# A nanobody at the surface of a MerR family regulator

The target is a putative MerR family transcriptional regulator.

Target sequence: MANRDGAGRRLYAISVVAELVGTGQQNIRLYERRGLLTPERTDGGTRQYSESDLAVLRRIAELLDEGLNLAGVAKVLELEMDNARLRRQLQRARGRGASPGDGGSPQDSARAGHNDGDRPAEPTSEDVGT

Starting nanobody, numbered sequentially along its chain: QVQLQESGGGLVQPGGSLRLSCAASGSTSFITQMGWYRQAPGKQRELVAAINMFGSARYADSVKGRFTISRDNAKNTVYLQMNSLKPEDTAVYYCTATDVELDVEYWGQGTQVTVSS

Predicted complex (target, then binder):
Amino acid sequence: MANRDGAGRRLYAISVVAELVGTGQQNIRLYERRGLLTPERTDGGTRQYSESDLAVLRRIAELLDEGLNLAGVAKVLELEMDNARLRRQLQRARGRGASPGDGGSPQDSARAGHNDGDRPAEPTSEDVGT
Amino acid sequence: QVQLQESGGGLVQPGGSLRLSCAASGSTSFITQMGWYRQAPGKQRELVAAINMFGSARYADSVKGRFTISRDNAKNTVYLQMNSLKPEDTAVYYCTATDVELDVEYWGQGTQVTVSS
Repeated sequence: MANRDGAGRRLYAISVVAELVGTGQQNIRLYERRGLLTPERTDGGTRQYSESDLAVLRRIAELLDEGLNLAGVAKVLELEMDNARLRRQLQRARGRGASPGDGGSPQDSARAGHNDGDRPAEPTSEDVGT
Repeated sequence: QVQLQESGGGLVQPGGSLRLSCAASGSTSFITQMGWYRQAPGKQRELVAAINMFGSARYADSVKGRFTISRDNAKNTVYLQMNSLKPEDTAVYYCTATDVELDVEYWGQGTQVTVSS
């Protein structure tokens, strides 16, 4: 059911991802056609989904549930990615003089840690009580 | 309306390299995926590479390990770095872009790549 790539990362079949996210396989294929996903393929052409793909699918489902259409979903996803990238760039531009024990604050460390796929920490599982 | 402008094609020797560029202009706010197709004489058009707005890329088996797609979202530009070129890579290369709002795919006019000694 779940496979691993050459780096040991877990990969999922479409049926597994559909079940985990609670959306139909047709919709997942639609999202791919609309450019919101680019899953890897096996040598036989079968789609495989990474943990990153699963996170994107969960985010798509959340945004659709909030009333956006796919164009709105795409825009929000783009802005979230740009925000995370800009935050990393800002962190590099400030240098690393804010070491944990000197000049840095816990807020800076915590915010920097939340830029990569972990900002509002609870959106995925909370809605369905899992 | 989106216009796609390809550049970087040309004649190259086997084993050589080329870098294709494609800039999108116009109403580009909802472009999610950009990519490259190619069509050799007498053959059907085929996907070469595609990259979504997150930087995740997909490649045809025939080019994996030799070609690299990348994009600069700020410039609405996609690139195709083509290394270790072979005569069978000779084709017209077309840039594409997917608009998620209108559910359409835009196509450039194509740029010729010829790999020949």

Every structure here, and every gain, loss or tie, is a computed estimate rather than a measurement.

## Around the target's Thr38 and Arg34

Step 1 is p.Asn52Asp in the binder's CDR2, where Asn52 hydrogen-bonds to the target's Thr38. With this mutation, the binder is predicted to bind more avidly, and it becomes the best design so far. Asp52 keeps that bond, adds one to the Thr38 backbone, and packs against the target's Gly35 and Leu37. A carboxylate accepts hydrogen bonds through both oxygens, which probably suits the donors on this loop.

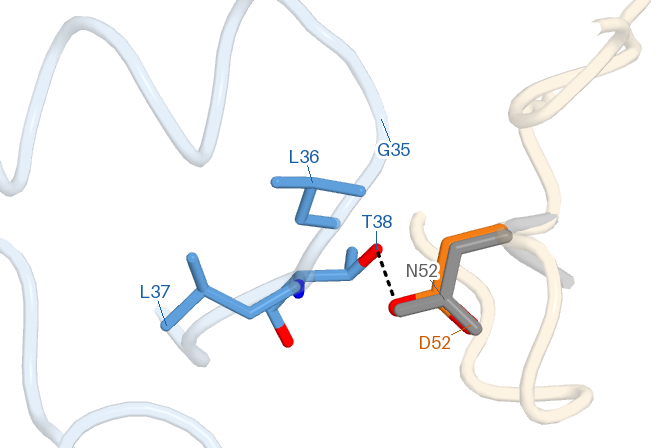
The p.Asn52Asp site beside target Gly35, Leu36, Leu37 and Thr38, with the old side chain gray, the new one orange and target residues blue. These views use one predicted model apiece and draw its polar contacts as dashes; a bond that most other predictions lack is treated as absent in the text.

Step 2, p.Val100Ser, replaces a CDR3 valine that rests against the target's Arg34, Leu70 and Ala71. The prediction flags a large affinity loss, and no reliable pose emerges. A small, polar serine presumably cannot replace valine's hydrophobic packing.

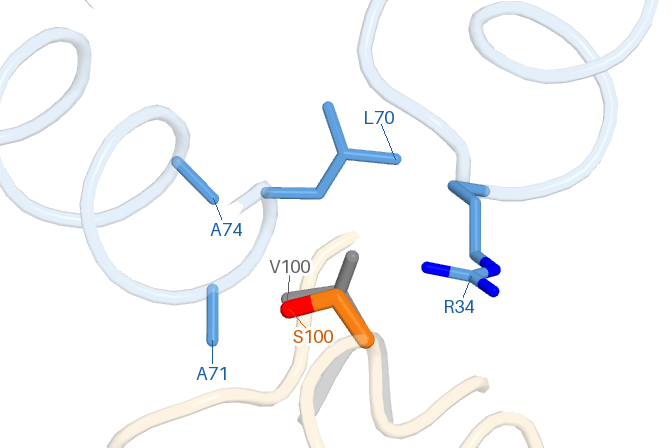
The p.Val100Ser site with target Arg34, Leu70, Ala71 and Ala74.

Step 3, p.Leu102Glu, changes a CDR3 residue with no lasting hold on the target. The computed verdict is neutral, so Leu102 stays. Glutamate finds no steady partner either, which likely explains why such different chemistry matters so little.

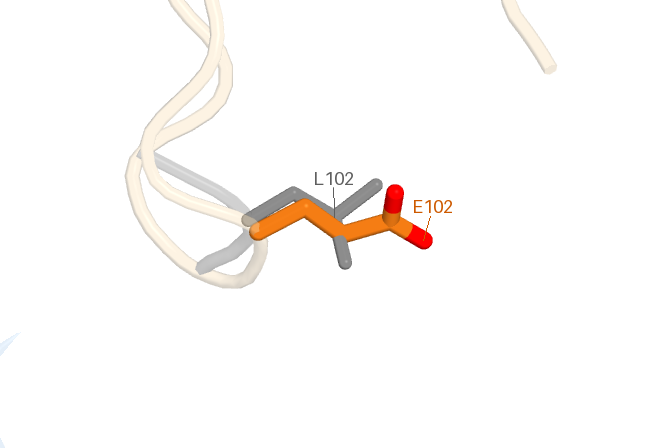
The p.Leu102Glu site, with no target residue near enough to draw.

Step 4 is p.Thr98Ser, at a CDR3 threonine lying against the target's Arg34. The model suggests weaker binding, and Thr98 is retained. Ser98 makes no steady contact, and the binder's Asp52 loses touch with target Leu37. Threonine's extra methyl group may help it reach the arginine.

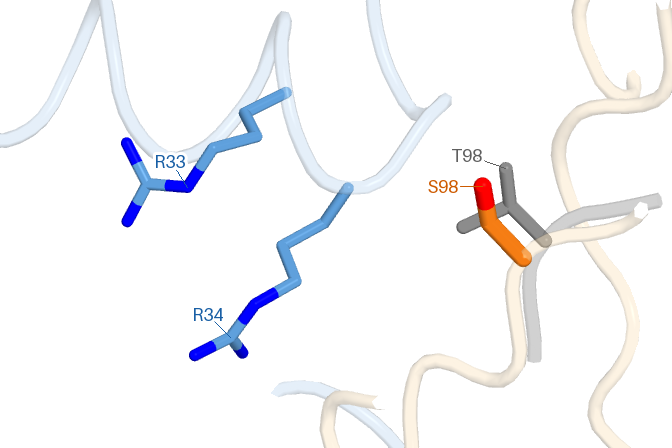
The p.Thr98Ser site with target Arg33 and Arg34.

## Along the target's helix end and loop

Step 5, p.Gln33Lys, alters a CDR1 glutamine that only grazes the target's Glu32 and Gly35. It is flagged as a predicted affinity gain and joins Asp52 in the best design so far. Lys33 packs on Gly35 and hydrogen-bonds to the backbone of target Arg33. The binder's Met53 gains a backbone-to-backbone bond with Gly35 and packing on target Leu36, while its Val100 backbone bonds to target Arg34, although Thr98 loosens from that arginine. Lysine's longer reach may help seat the neighbouring loops.

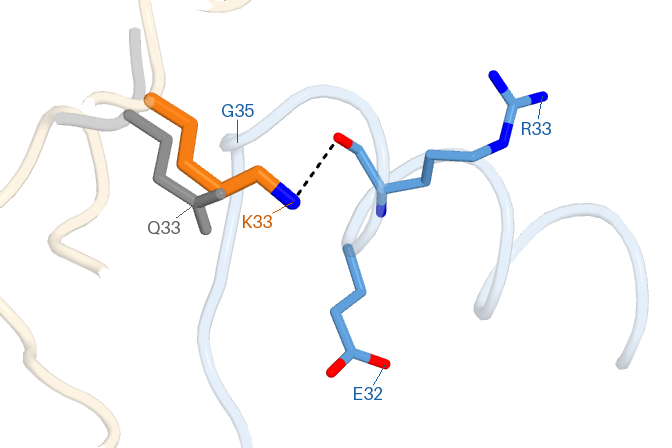
The p.Gln33Lys site with target Glu32, Arg33 and Gly35.

Step 6 combines p.Ser29Arg/p.Asp52Glu/p.Glu101Lys. The binder's Ser29 bonds through its backbone to target Lys75, Asp52 holds the Gly35–Thr38 loop, and Glu101 touches target Ala71. The predicted verdict is a large loss, and none is kept. Arg29 retains the backbone bond but brings positive charge near Lys75. Glu52 keeps the Thr38 bonds but leaves Gly35, Lys101 still touches Ala71, and the new contacts of Lys33 and Met53 partly or wholly disappear. Repulsion and a disturbed loop fit are both plausible, but this step cannot separate them.

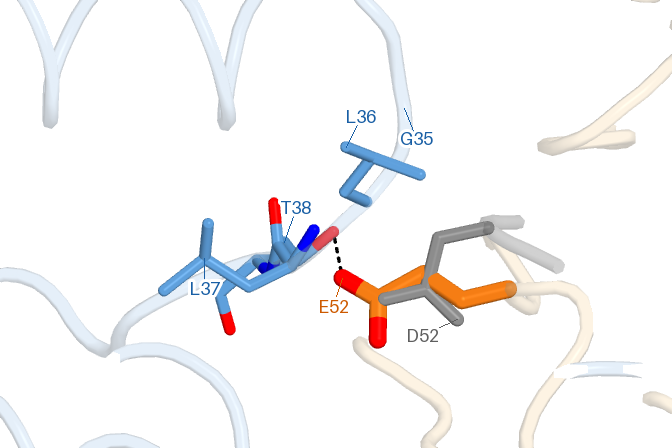
The p.Asp52Glu site with target Gly35, Leu36, Leu37 and Thr38.

Step 7, p.Asp103Pro, replaces a CDR3 aspartate that packs and forms a salt bridge with the target's Arg34. The binder is expected to hold less tightly, so Asp103 stays. Proline scarcely reaches Arg34, the pose shifts, and the binder's Asp52 comes away from target Gly35 and Leu37. Losing the charge pair is a likely cause, though proline also constrains the backbone.

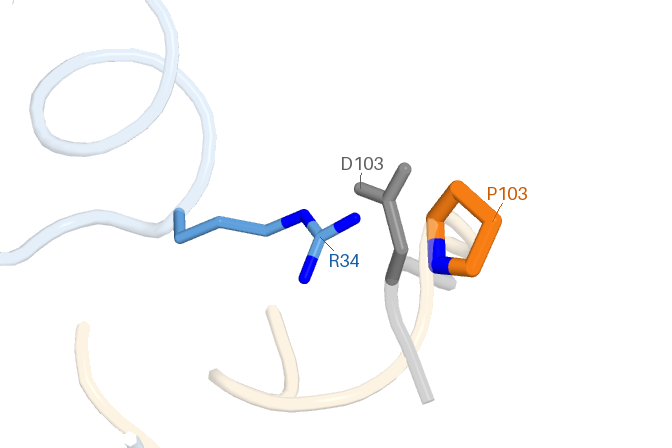
The p.Asp103Pro site with target Arg34, the old binder laid onto the new pose.

Step 8 makes p.Asp52Glu alone, at the aspartate bonded to the target's Thr38 and nestled against Gly35 and Leu37. The prediction warns of a steep affinity loss and offers no trustworthy pose. The charge is unchanged, so the extra methylene probably carries the carboxylate beyond its best position. This mutation could by itself account for step 6.

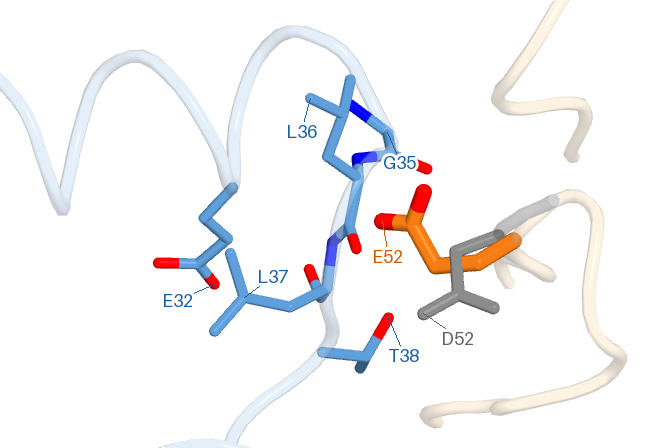
The p.Asp52Glu variant laid onto the earlier pose, with target Glu32, Gly35, Leu36, Leu37 and Thr38.

Step 9 is p.Asp52Trp/p.Ser56Tyr/p.Asp103Glu. The two aspartates engage the target's Thr38 loop and Arg34 respectively, while the binder's Ser56 just brushes Thr38. The computed verdict is a heavy loss, and all three are dropped. With no dependable pose, contacts cannot explain the result. Tryptophan is a natural suspect where even glutamate fares badly, but its effect is not isolated.

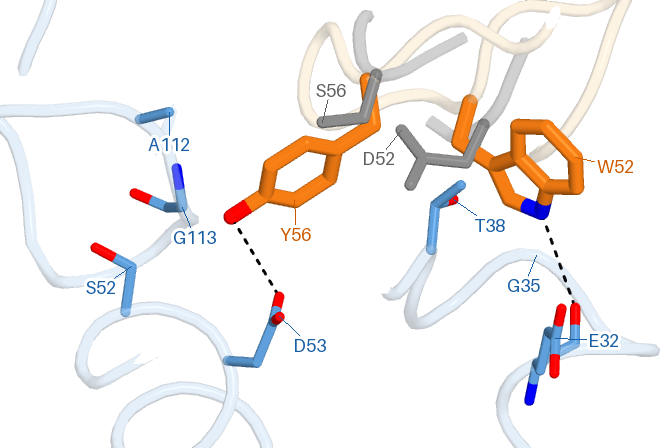
The p.Asp52Trp and p.Ser56Tyr sites with target Glu32, Gly35, Thr38, Ser52, Asp53, Ala112 and Gly113.

## CDR3 between the target's Arg34 and Ala71

Step 10, p.Val100Tyr, returns to the valine that packs on target Arg34, Leu70 and Ala71 and now also bonds to Arg34 through its backbone. The binder is predicted to bind far less avidly, with no convincing pose, and valine remains. Taken with serine, this suggests a snug hydrophobic site that serine underfills and tyrosine overcrowds.

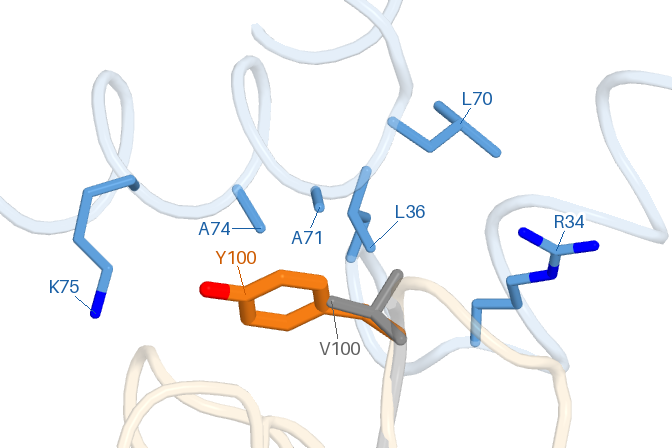
The p.Val100Tyr variant laid onto the earlier pose, with target Arg34, Leu36, Leu70, Ala71, Ala74 and Lys75.

Step 11 brings p.Thr98Ile/p.Glu101Gln/p.Leu102Glu. At this point the binder's Thr98 only skims target Arg33 and Arg34, Glu101 touches target Ala71, and Leu102 has no steady partner. The model flags an affinity gain, and all three enter the best design so far. Ile98 packs on Arg34, Gln101 stays on Ala71, and Glu102 lightly touches Arg34. The binder's Val100 also reaches target Ala74, while Lys33 loses its hydrogen bond. Isoleucine may suit arginine's aliphatic stem, and p.Leu102Glu was neutral earlier, but the credit belongs to the set.

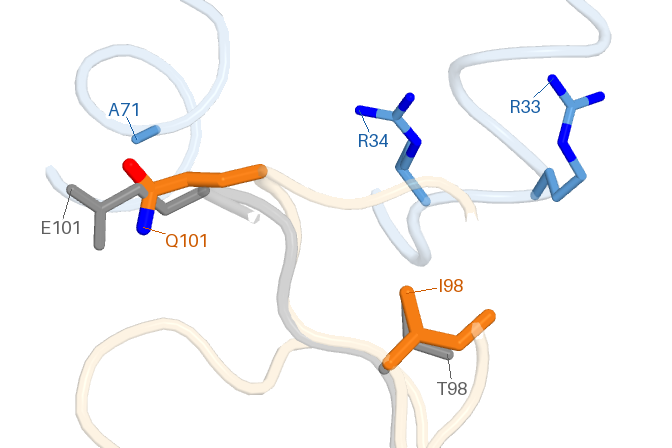
The p.Thr98Ile and p.Glu101Gln sites with target Arg33, Arg34 and Ala71.

Step 12, p.Ile98Met, swaps the isoleucine just placed against target Arg34. The predicted verdict is a tie, so Ile98 stays. Methionine also packs on Arg34, and the binder's Lys33 regains its bond. However, Val100 loses its backbone bond and its contact with target Ala74, and Asp103 loses a salt bridge to target Arg33. These changes may roughly cancel, with either hydrophobic side chain serving at 98.

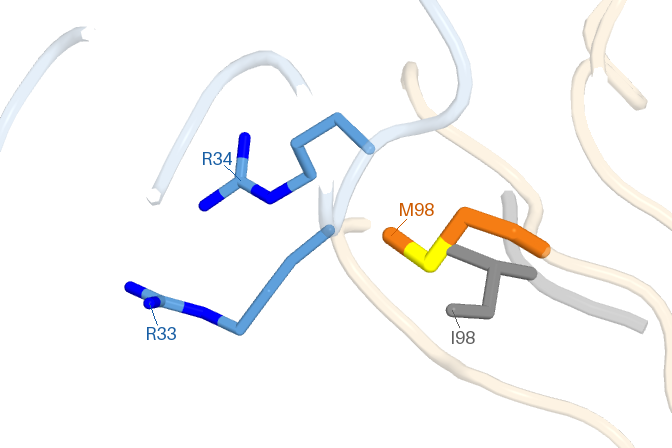
The p.Ile98Met site with target Arg33 and Arg34.

## CDR2 on the loop and the hydrophobic patch

Step 13 applies p.Asp52Glu alongside the revised CDR3, with Asp52 still holding target Gly35, Leu37 and Thr38. Binding is expected to be much weaker, and aspartate is kept. Glu52 makes only glancing contact with Gly35 and Thr38, and the binder's Met53 loses its Gly35 bond and its packing on target Leu36 and Leu77. The longer side chain seems to unseat its neighbour too.

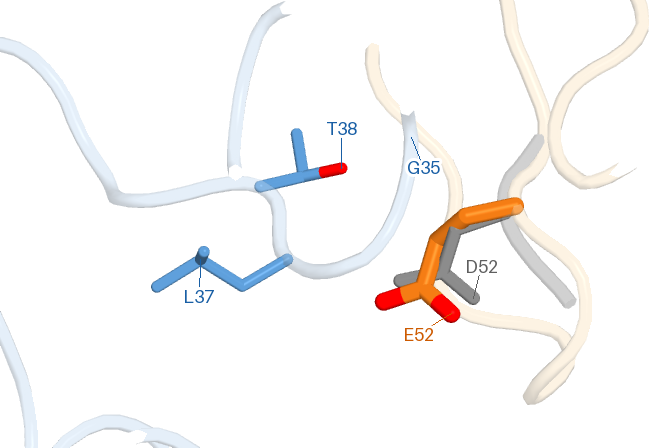
The p.Asp52Glu site with target Gly35, Leu37 and Thr38, the old binder laid onto the new pose.

Step 14 is p.Asp52Asn/p.Met53Leu/p.Val100Ile. The binder's Asp52 grips the Thr38 loop, Met53 bonds to target Gly35 and spans Leu36, Ala74, Leu77 and Glu78, and Val100 sits on target Leu70, Ala71 and Ala74. The prediction flags an affinity loss, and the set is discarded. Asn52 gives up Leu37 and the Thr38 backbone bond, and Leu53 misses Leu36 and Leu77. Ile100 touches more of the target but lacks the backbone bond to Arg34. Undoing step 1 probably contributes, though the individual shares are unknown.

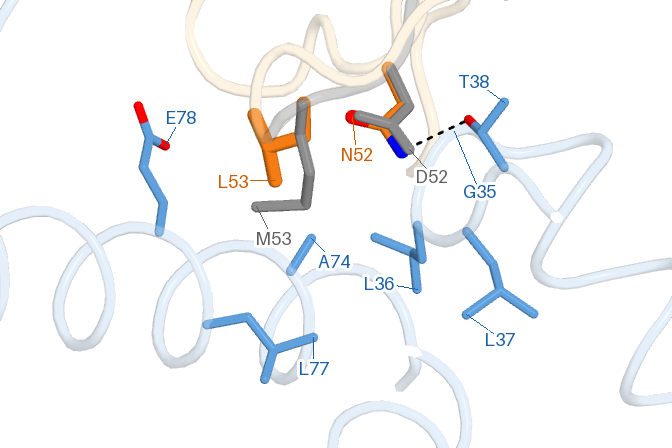
The p.Asp52Asn and p.Met53Leu sites with target Gly35, Leu36, Leu37, Thr38, Ala74, Leu77 and Glu78.

Step 15, p.Phe54Ile, replaces a CDR2 ring that lies on the target's Leu36, Val56, Leu77 and Met81. The computed verdict is a large loss, so Phe54 stays. Isoleucine reaches only Val56 and Met81, the binder's Asp52 and Met53 lose their contacts with target Gly35, and its Asp61 approaches the like-charged target Asp43. Hydrophobicity alone appears insufficient, and the ring's breadth probably helps hold CDR2 in place.

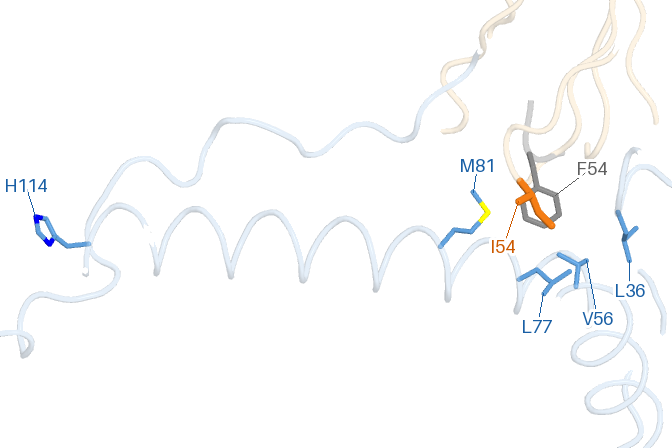
The p.Phe54Ile site with target Leu36, Val56, Leu77, Met81 and His114.

## What the target asks of a binder

The best design overall comes from step 11 and carries p.Gln33Lys/p.Asn52Asp/p.Thr98Ile/p.Glu101Gln/p.Leu102Glu. It is predicted to bind far better than the starting nanobody, with a confidently modelled interface.

Final sequence: QVQLQESGGGLVQPGGSLRLSCAASGSTSFITKMGWYRQAPGKQRELVAAIDMFGSARYADSVKGRFTISRDNAKNTVYLQMNSLKPEDTAVYYCTAIDVQEDVEYWGQGTQVTVSS

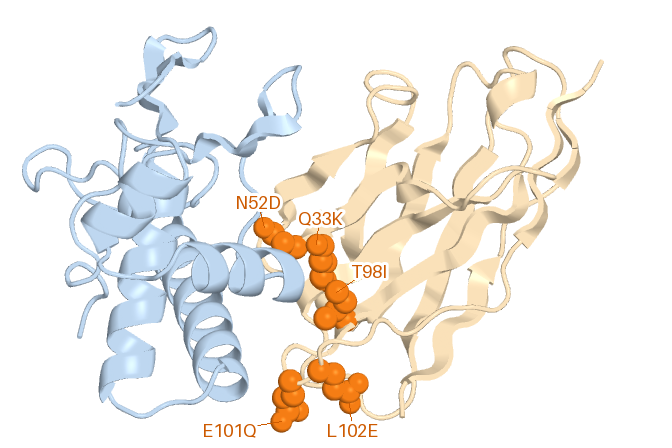
The final complex, with the target pale blue, the binder pale orange and side chains that differ from the start as orange spheres.

On the target's Gly35–Thr38 loop, the predictions favor a short carboxylate at binder position 52, with lysine at 33 nearby. Over the hydrophobic patch of target Leu36, Val56, Leu77 and Met81, they favor the broad ring of Phe54. Met53 supports it, although that position was never varied alone.

In CDR3, they favor compact, hydrophobic valine at 100 against target Leu70, Ala71 and Ala74, isoleucine or methionine at 98 along target Arg34, and aspartate at 103 to pair with target Arg33 and Arg34. Position 102 appears tolerant, and Gln101 is supported only as part of a combination. The binder's Ser29, Phe30 and Thr32 keep their starting contacts, but their individual importance is untested.

The predictions argue against lengthening residue 52, trading the ring at 54 for isoleucine, shrinking 98 to serine, placing serine or tyrosine at 100, and putting proline at 103.